The target is an SRPBCC domain-containing protein from Bacteroidota.

Target sequence: MFQIFHDVDIKASASDIYKMITTEEGLNIWWTTKSSGTPQINQQYNFYFTDDYDWYARVIDCETDKFINFKLEKADKDWISTSLKFEIIPKDTTTNMLRFEHIGWKQANDHFRRTNFCWGQYLAIMKKWLEK

Starting nanobody, numbered sequentially along the chain: QVQLVESGGGLVQAGGSLRLSCAASGRLPALSKMGWFRQAPGKEREFVAVVDLSSGSTDYAHSVKGRFTISRDNAKNTVYLQMNSLKPEDTAVYYCAVRVLNMFSPDYTYWGQGTQVTVSS

Structure prediction before any mutation:
Amino acid sequence: MFQIFHDVDIKASASDIYKMITTEEGLNIWWTTKSSGTPQINQQYNFYFTDDYDWYARVIDCETDKFINFKLEKADKDWISTSLKFEIIPKDTTTNMLRFEHIGWKQANDHFRRTNFCWGQYLAIMKKWLEK
Amino acid sequence: QVQLVESGGGLVQAGGSLRLSCAASGRLPALSKMGWFRQAPGKEREFVAVVDLSSGSTDYAHSVKGRFTISRDNAKNTVYLQMNSLKPEDTAVYYCAVRVLNMFSPDYTYWGQGTQVTVSS
Repeated sequence: MFQIFHDVDIKASASDIYKMITTEEGLNIWWTTKSSGTPQINQQYNFYFTDDYDWYARVIDCETDKFINFKLEKADKDWISTSLKFEIIPKDTTTNMLRFEHIGWKQANDHFRRTNFCWGQYLAIMKKWLEK
Repeated sequence: QVQLVESGGGLVQAGGSLRLSCAASGRLPALSKMGWFRQAPGKEREFVAVVDLSSGSTDYAHSVKGRFTISRDNAKNTVYLQMNSLKPEDTAVYYCAVRVLNMFSPDYTYWGQGTQVTVSS
């Protein structure tokens, strides 16, 4: 099994970071074009990008302002059964570290390698927006 | 489906100007690139200009640098190609394209139907 890891320091509150990951408004700023969902265990999120890429994930664990773990249920074939884990770790009085993991990949194929780069780019968009 | 609608093509004399526009049917993912390609009769489709929708960075084919400018209106999901100092060799069908990167397998490029640009001498 292969994994993607990104640690990103963000000068923002844990609450603001958590809202970017868990709310429709937040997700639509940095990642999705439309979305829905509620950060409660066993609830389903919609991650909509285009009609060709209309994805769904289930919350398998979460705690407000600390972490959320999504399991992909509808996505590209090699994303199905993978999980997205976002963890917010206090670093100092003004900064939290966002620890991101995308786990459960069967192969480090070309799509895995591209996805690794894209996650870095998308997370940088979130950081820039929050720090402005 | 992302649908793209081009407009602004037509006939113009050499040295003239045209402005092409392309409107996308909805909001695009943040890492999308939007741009223009062209195809003259009997030639391969070639890159003209692109804008990165996340950074605003632009890039141009060497043959059009200094004459063409790509710009965008994010409120309308629209990109423009301002074409100045047109030459007969710019005659082609101009296609709007959106490339939606790249958490997706495969990467998709969405194409418009094309708009004819004809530059007479």

All structures and binding effects described here were predicted by computation rather than measured in the laboratory.

## Mutant 1: M103Y and P106Y

Against the target, the M103Y/P106Y mutant was predicted to perform worse than the starting nanobody, which remained the baseline. Both mutations put bulky aromatic rings into the binder's CDR3. Neither design had a reliable binding pose, so contacts could not explain the difference.

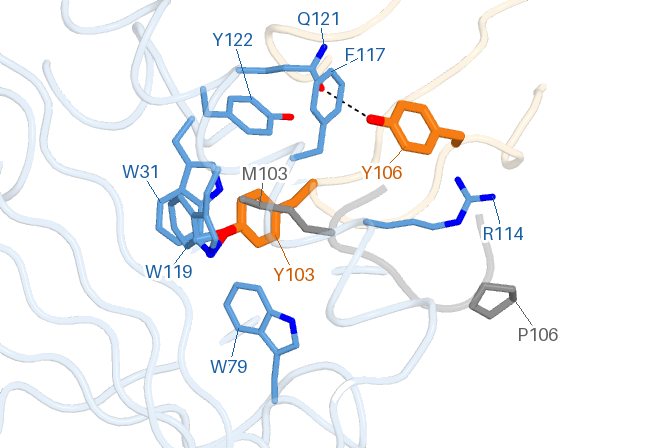
Binder mutations M103Y and P106Y near target W31, W79 and Y122, with old side chains in gray, new ones in orange and target residues in blue. Each close-up shows one of several predicted models, with close polar atoms joined by dashes; the text goes by what most predictions agree on, which may be fewer bonds.

## Mutant 2: F104I and P106L

The predicted effect of F104I with P106L was to reduce binding. CDR3 exchanged an aromatic ring and a rigid proline for branched aliphatic side chains. The pose remained uncertain, and both mutations were discarded.

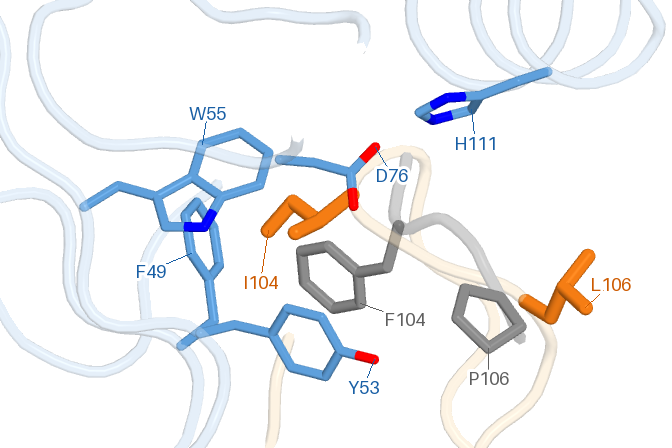
Binder mutations F104I and P106L with target F49, Y53 and W55.

## Mutant 3: M103R

With M103R, the binder's predicted hold on the target was looser. A positive charge replaced a flexible hydrophobic side chain in CDR3, but no dependable pose emerged to show why this hurt. M103 was retained.

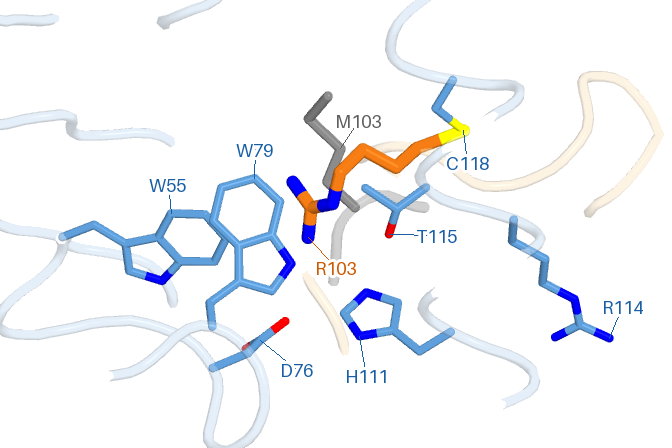
Binder mutation M103R with target W79, R114, T115 and C118.

## Mutant 4: N102G

The N102G mutant was predicted to perform far better than the baseline, and replaced it. The nanobody now had a credible pose, in which G102 of CDR3 only grazed the target's helical residues R114 and C118. Glycine has no side chain and tolerates unusual backbone angles, so it probably gave the loop the room or shape needed to seat its neighbors.

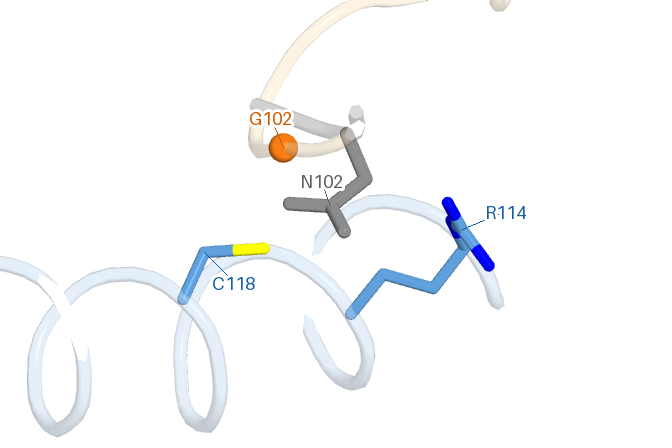
Binder mutation N102G with target R114 and C118.

## Mutant 5: L28I and A30P

Together, L28I and A30P in CDR1 greatly reduced predicted binding, and neither was kept. P30 packed against target W30 and Y122, which alanine had only brushed, and binder L101 gained a backbone hydrogen bond to Y122. However, position 28 lost its faint contact with target T33, binder V2 and P29 left target T50 and F49, and binder Y108 lost its backbone hydrogen bond to target Y53. A second proline directly after P29 may have distorted the loop.

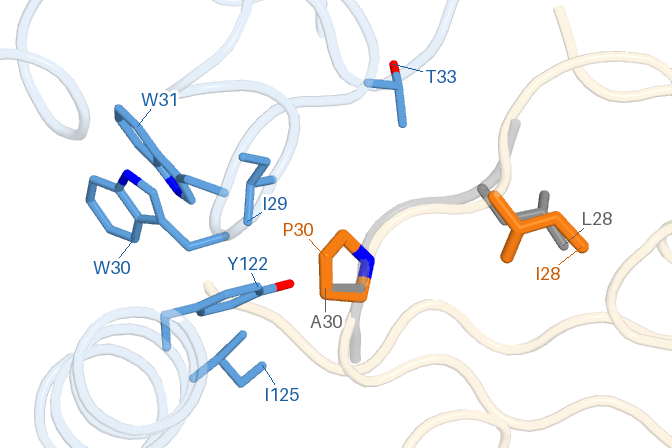
Binder mutations A30P and L28I with target W30, T33, Y122 and I125.

## Mutant 6: F104L

F104L made the predicted hold far looser and was rejected. In the baseline, F104 of CDR3 packed against three aromatic residues in the target's strands: F49, Y53 and W55. With leucine, the pose became unreliable. Hydrophobicity alone was apparently insufficient, and this cluster seemed to need a broad, flat ring.

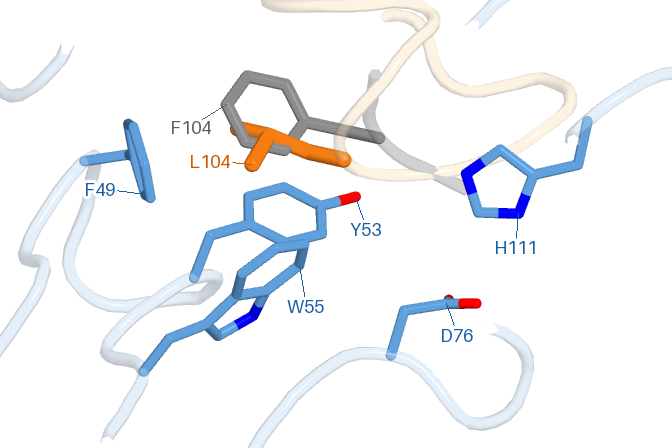
Binder mutation F104L with target F49, Y53 and W55.

## Mutant 7: V100W and Y110V

The V100W/Y110V mutant fared worse than the baseline in the prediction and was set aside. In CDR3, W100 packed on target T50, which valine had hardly reached, as did binder Y108. But V110 lost tyrosine's hydrogen bonds to target T50 and D52 and its packing on D52. Binder V2, P29 and M103 also lost contacts. These losses may have outweighed the new packing, although neither mutation was tested alone.

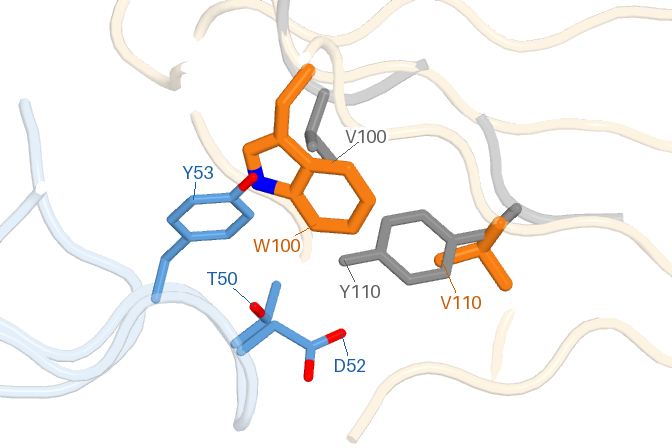
Binder mutations V100W and Y110V with target T50, D52 and Y53.

## Mutant 8: L28I and V100F

Combining L28I with V100F improved predicted binding, and both entered the baseline. Like leucine, I28 only skimmed target T33. F100 packed on target T50 and Y53, while binder V2 and Y110 gave up packing on target T50 and D52, respectively. The ring plausibly filled space that valine left empty, but its contribution was not isolated.

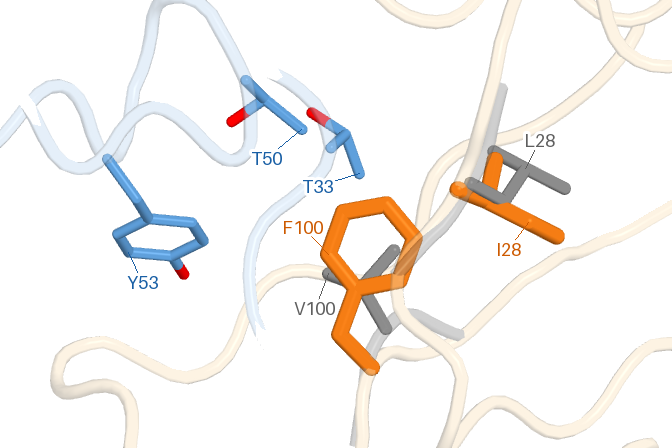
Binder mutations V100F and L28I with target T33, T50 and Y53.

## Mutant 9: S105K and P106S

With S105K and P106S in CDR3, the modelled hold was looser, so the baseline stood. K105 preserved serine's backbone hydrogen bond to target D76 and its packing on target H111. S106 lost proline's backbone hydrogen bond to target Y53, and binder F100 and Y108 also lost contacts with Y53. New interactions, including a salt bridge between binder D107 and target R114, evidently did not compensate.

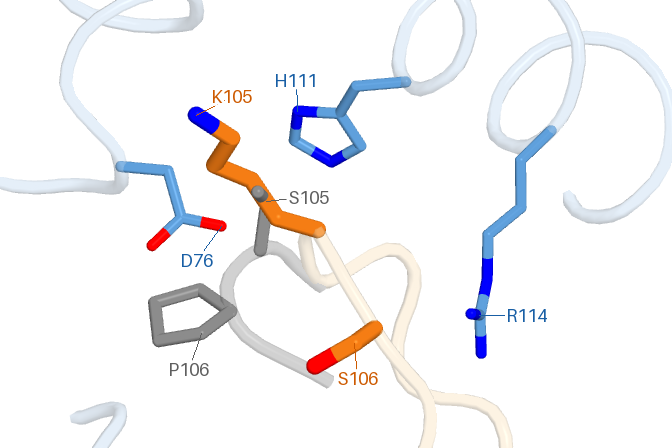
Binder mutations S105K and P106S with target D76, H111 and R114.

## Mutant 10: P106S

On its own, P106S was predicted to perform worse than the baseline and was dropped. The same three contacts with target Y53 were lost, along with binder Y110's hydrogen bond to target D52, despite new hydrogen bonds from binder F104 and S105. Proline restricts the backbone and probably held CDR3 in a favorable shape, consistent with the decline in every mutant that replaced it.

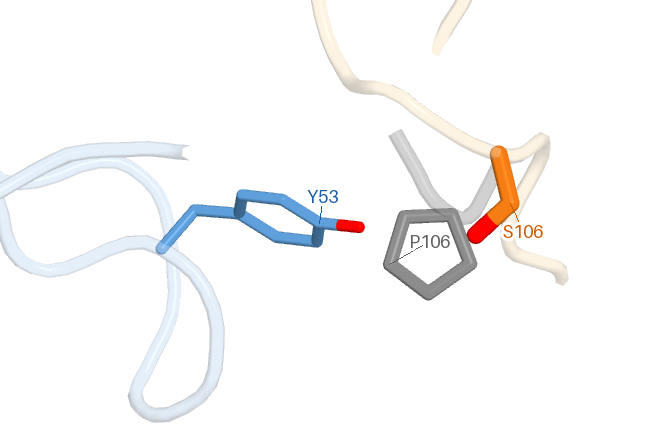
Binder mutation P106S with target Y53.

## Mutant 11: A30P and S105K

The computed effect of A30P with S105K was a large reduction in binding, and neither was adopted. K105 kept serine's contacts, while P30 packed on target W30 but no longer reached Y122 or I125. Binder D107 and Y108 gained polar contacts, but F100 and Y108 lost their contacts with target Y53, and Y110 its hydrogen bond to target T50. As in mutant 5, consecutive prolines may have strained CDR1.

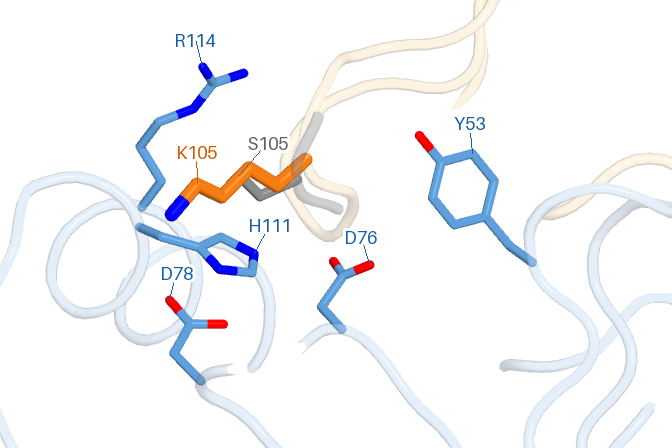
Binder mutation S105K with target Y53, D76 and H111.

## Mutant 12: P29L and L101I

P29L with L101I tightened the predicted hold, giving a new baseline. In CDR1, position 29 shifted its packing from target T33 and F49 to T32 and T33. In CDR3, I101 made a backbone hydrogen bond to target Y122, whereas leucine had only grazed C118. Binder A30 now packed on target W30 and I125, and Q1 hydrogen-bonded to target D51.

Removing proline may have let CDR1 settle against the target's helices, though the credit could not be divided between the mutations. The three contacts lost in mutant 11 disappeared here too, so they were not essential.

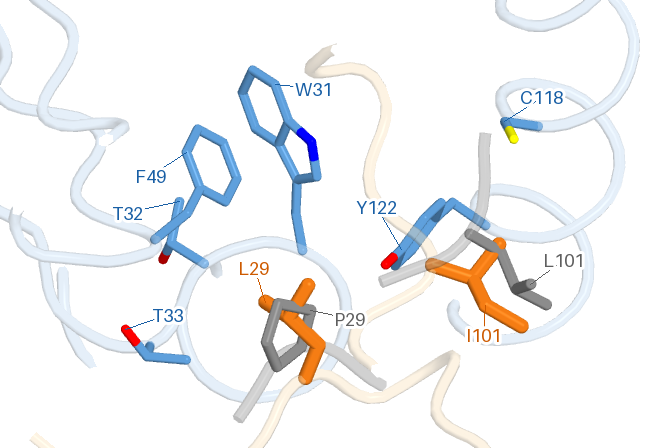
Binder mutations P29L and L101I with target T32, T33, F49, C118 and Y122.

## Mutant 13: S54F and S105K

The S54F/S105K mutant was predicted to perform on par with the baseline and was not carried forward. In CDR2, F54 packed on target I125 and K128, where serine had only brushed I125. K105 retained the backbone hydrogen bonds to target Y53 and D76 and the packing on H111. The added contact brought no evident net benefit.

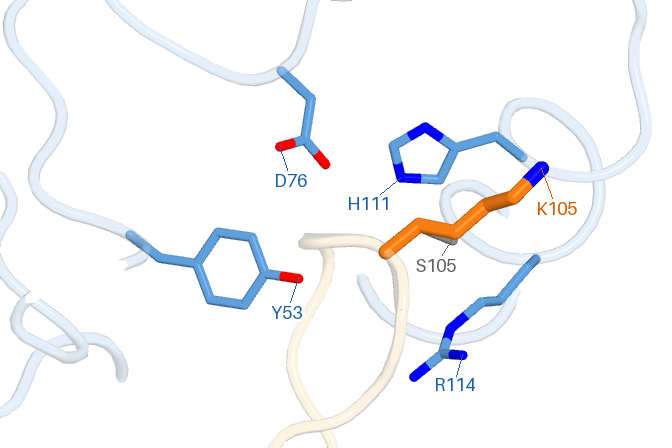
Binder mutation S105K with target Y53, D76 and H111.

## Mutant 14: A30P and S105K

On the current baseline, A30P with S105K did essentially nothing to predicted binding, and the pair was left out. P30 added target Y122 to alanine's contacts with W30 and I125, binder L29 gained packing on target F49, and position 105 kept its contacts. The same pair had been very costly in mutant 11. Proline at 30 was perhaps tolerable once position 29 was no longer proline, although position 101 had also changed.

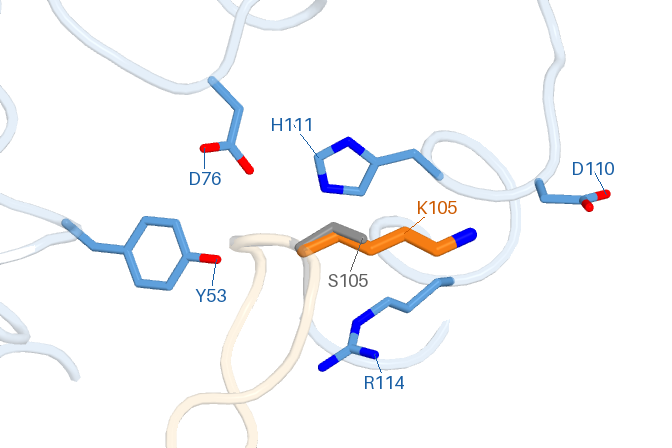
Binder mutation S105K with target Y53, D76, H111 and R114.

## Mutant 15: I28A and L29I

With I28A and L29I, the predicted hold was far looser, and both were rejected. I28 had only lightly touched target T33 and L29 had packed on T32 and T33, but the mutant had no reliable pose. I28 may have supported CDR1 itself, or isoleucine's branching near the backbone may have fitted poorly at 29.

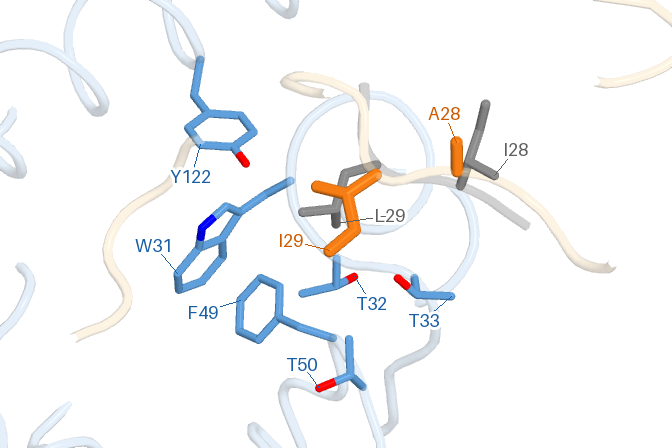
Binder mutations L29I and I28A with target T32, T33 and F49.

## What the target wanted

The best design was mutant 12, carrying L28I, P29L, V100F, L101I and N102G. It was predicted to bind far better than the starting nanobody, with moderate confidence in its interface.

Final sequence: QVQLVESGGGLVQAGGSLRLSCAASGRILALSKMGWFRQAPGKEREFVAVVDLSSGSTDYAHSVKGRFTISRDNAKNTVYLQMNSLKPEDTAVYYCAVRFIGMFSPDYTYWGQGTQVTVSS

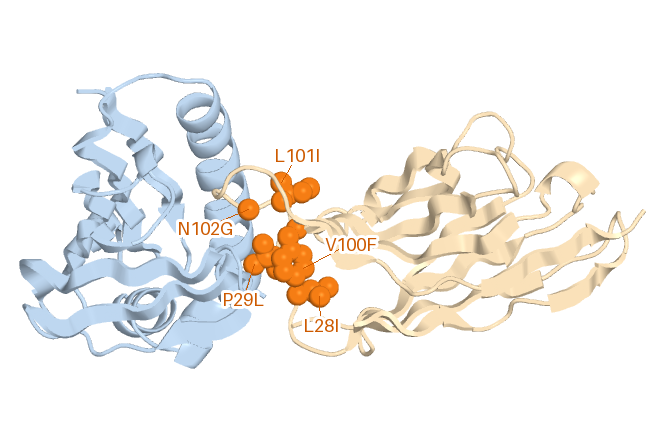
The final complex, with the target in pale blue, the binder in pale orange and side chains that differ from the start as orange spheres.

The predictions favored an interface led by the binder's CDR3. Glycine at 102 appeared to let the loop fit. Methionine at 103 packed among target W31, W79, T115, C118, W119 and Y122, a largely hydrophobic site, and an aromatic ring at 104 met target F49, Y53 and W55. Proline was preferred at 106, while 105 bonded through its backbone and appeared to accept serine or lysine. Binder F100 and Y108 added aromatic packing around target T50, and I101 a backbone hydrogen bond to target Y122.

In CDR1, the favored design had hydrophobic residues at 28 to 31, with L29 on target T32 and T33, A30 on W30 and I125, and L31 on Q121, Y122 and I125. The predictions argued against arginine at 103, an aliphatic residue at 104, replacing P106, consecutive prolines at 29 and 30, and combining I28A with L29I.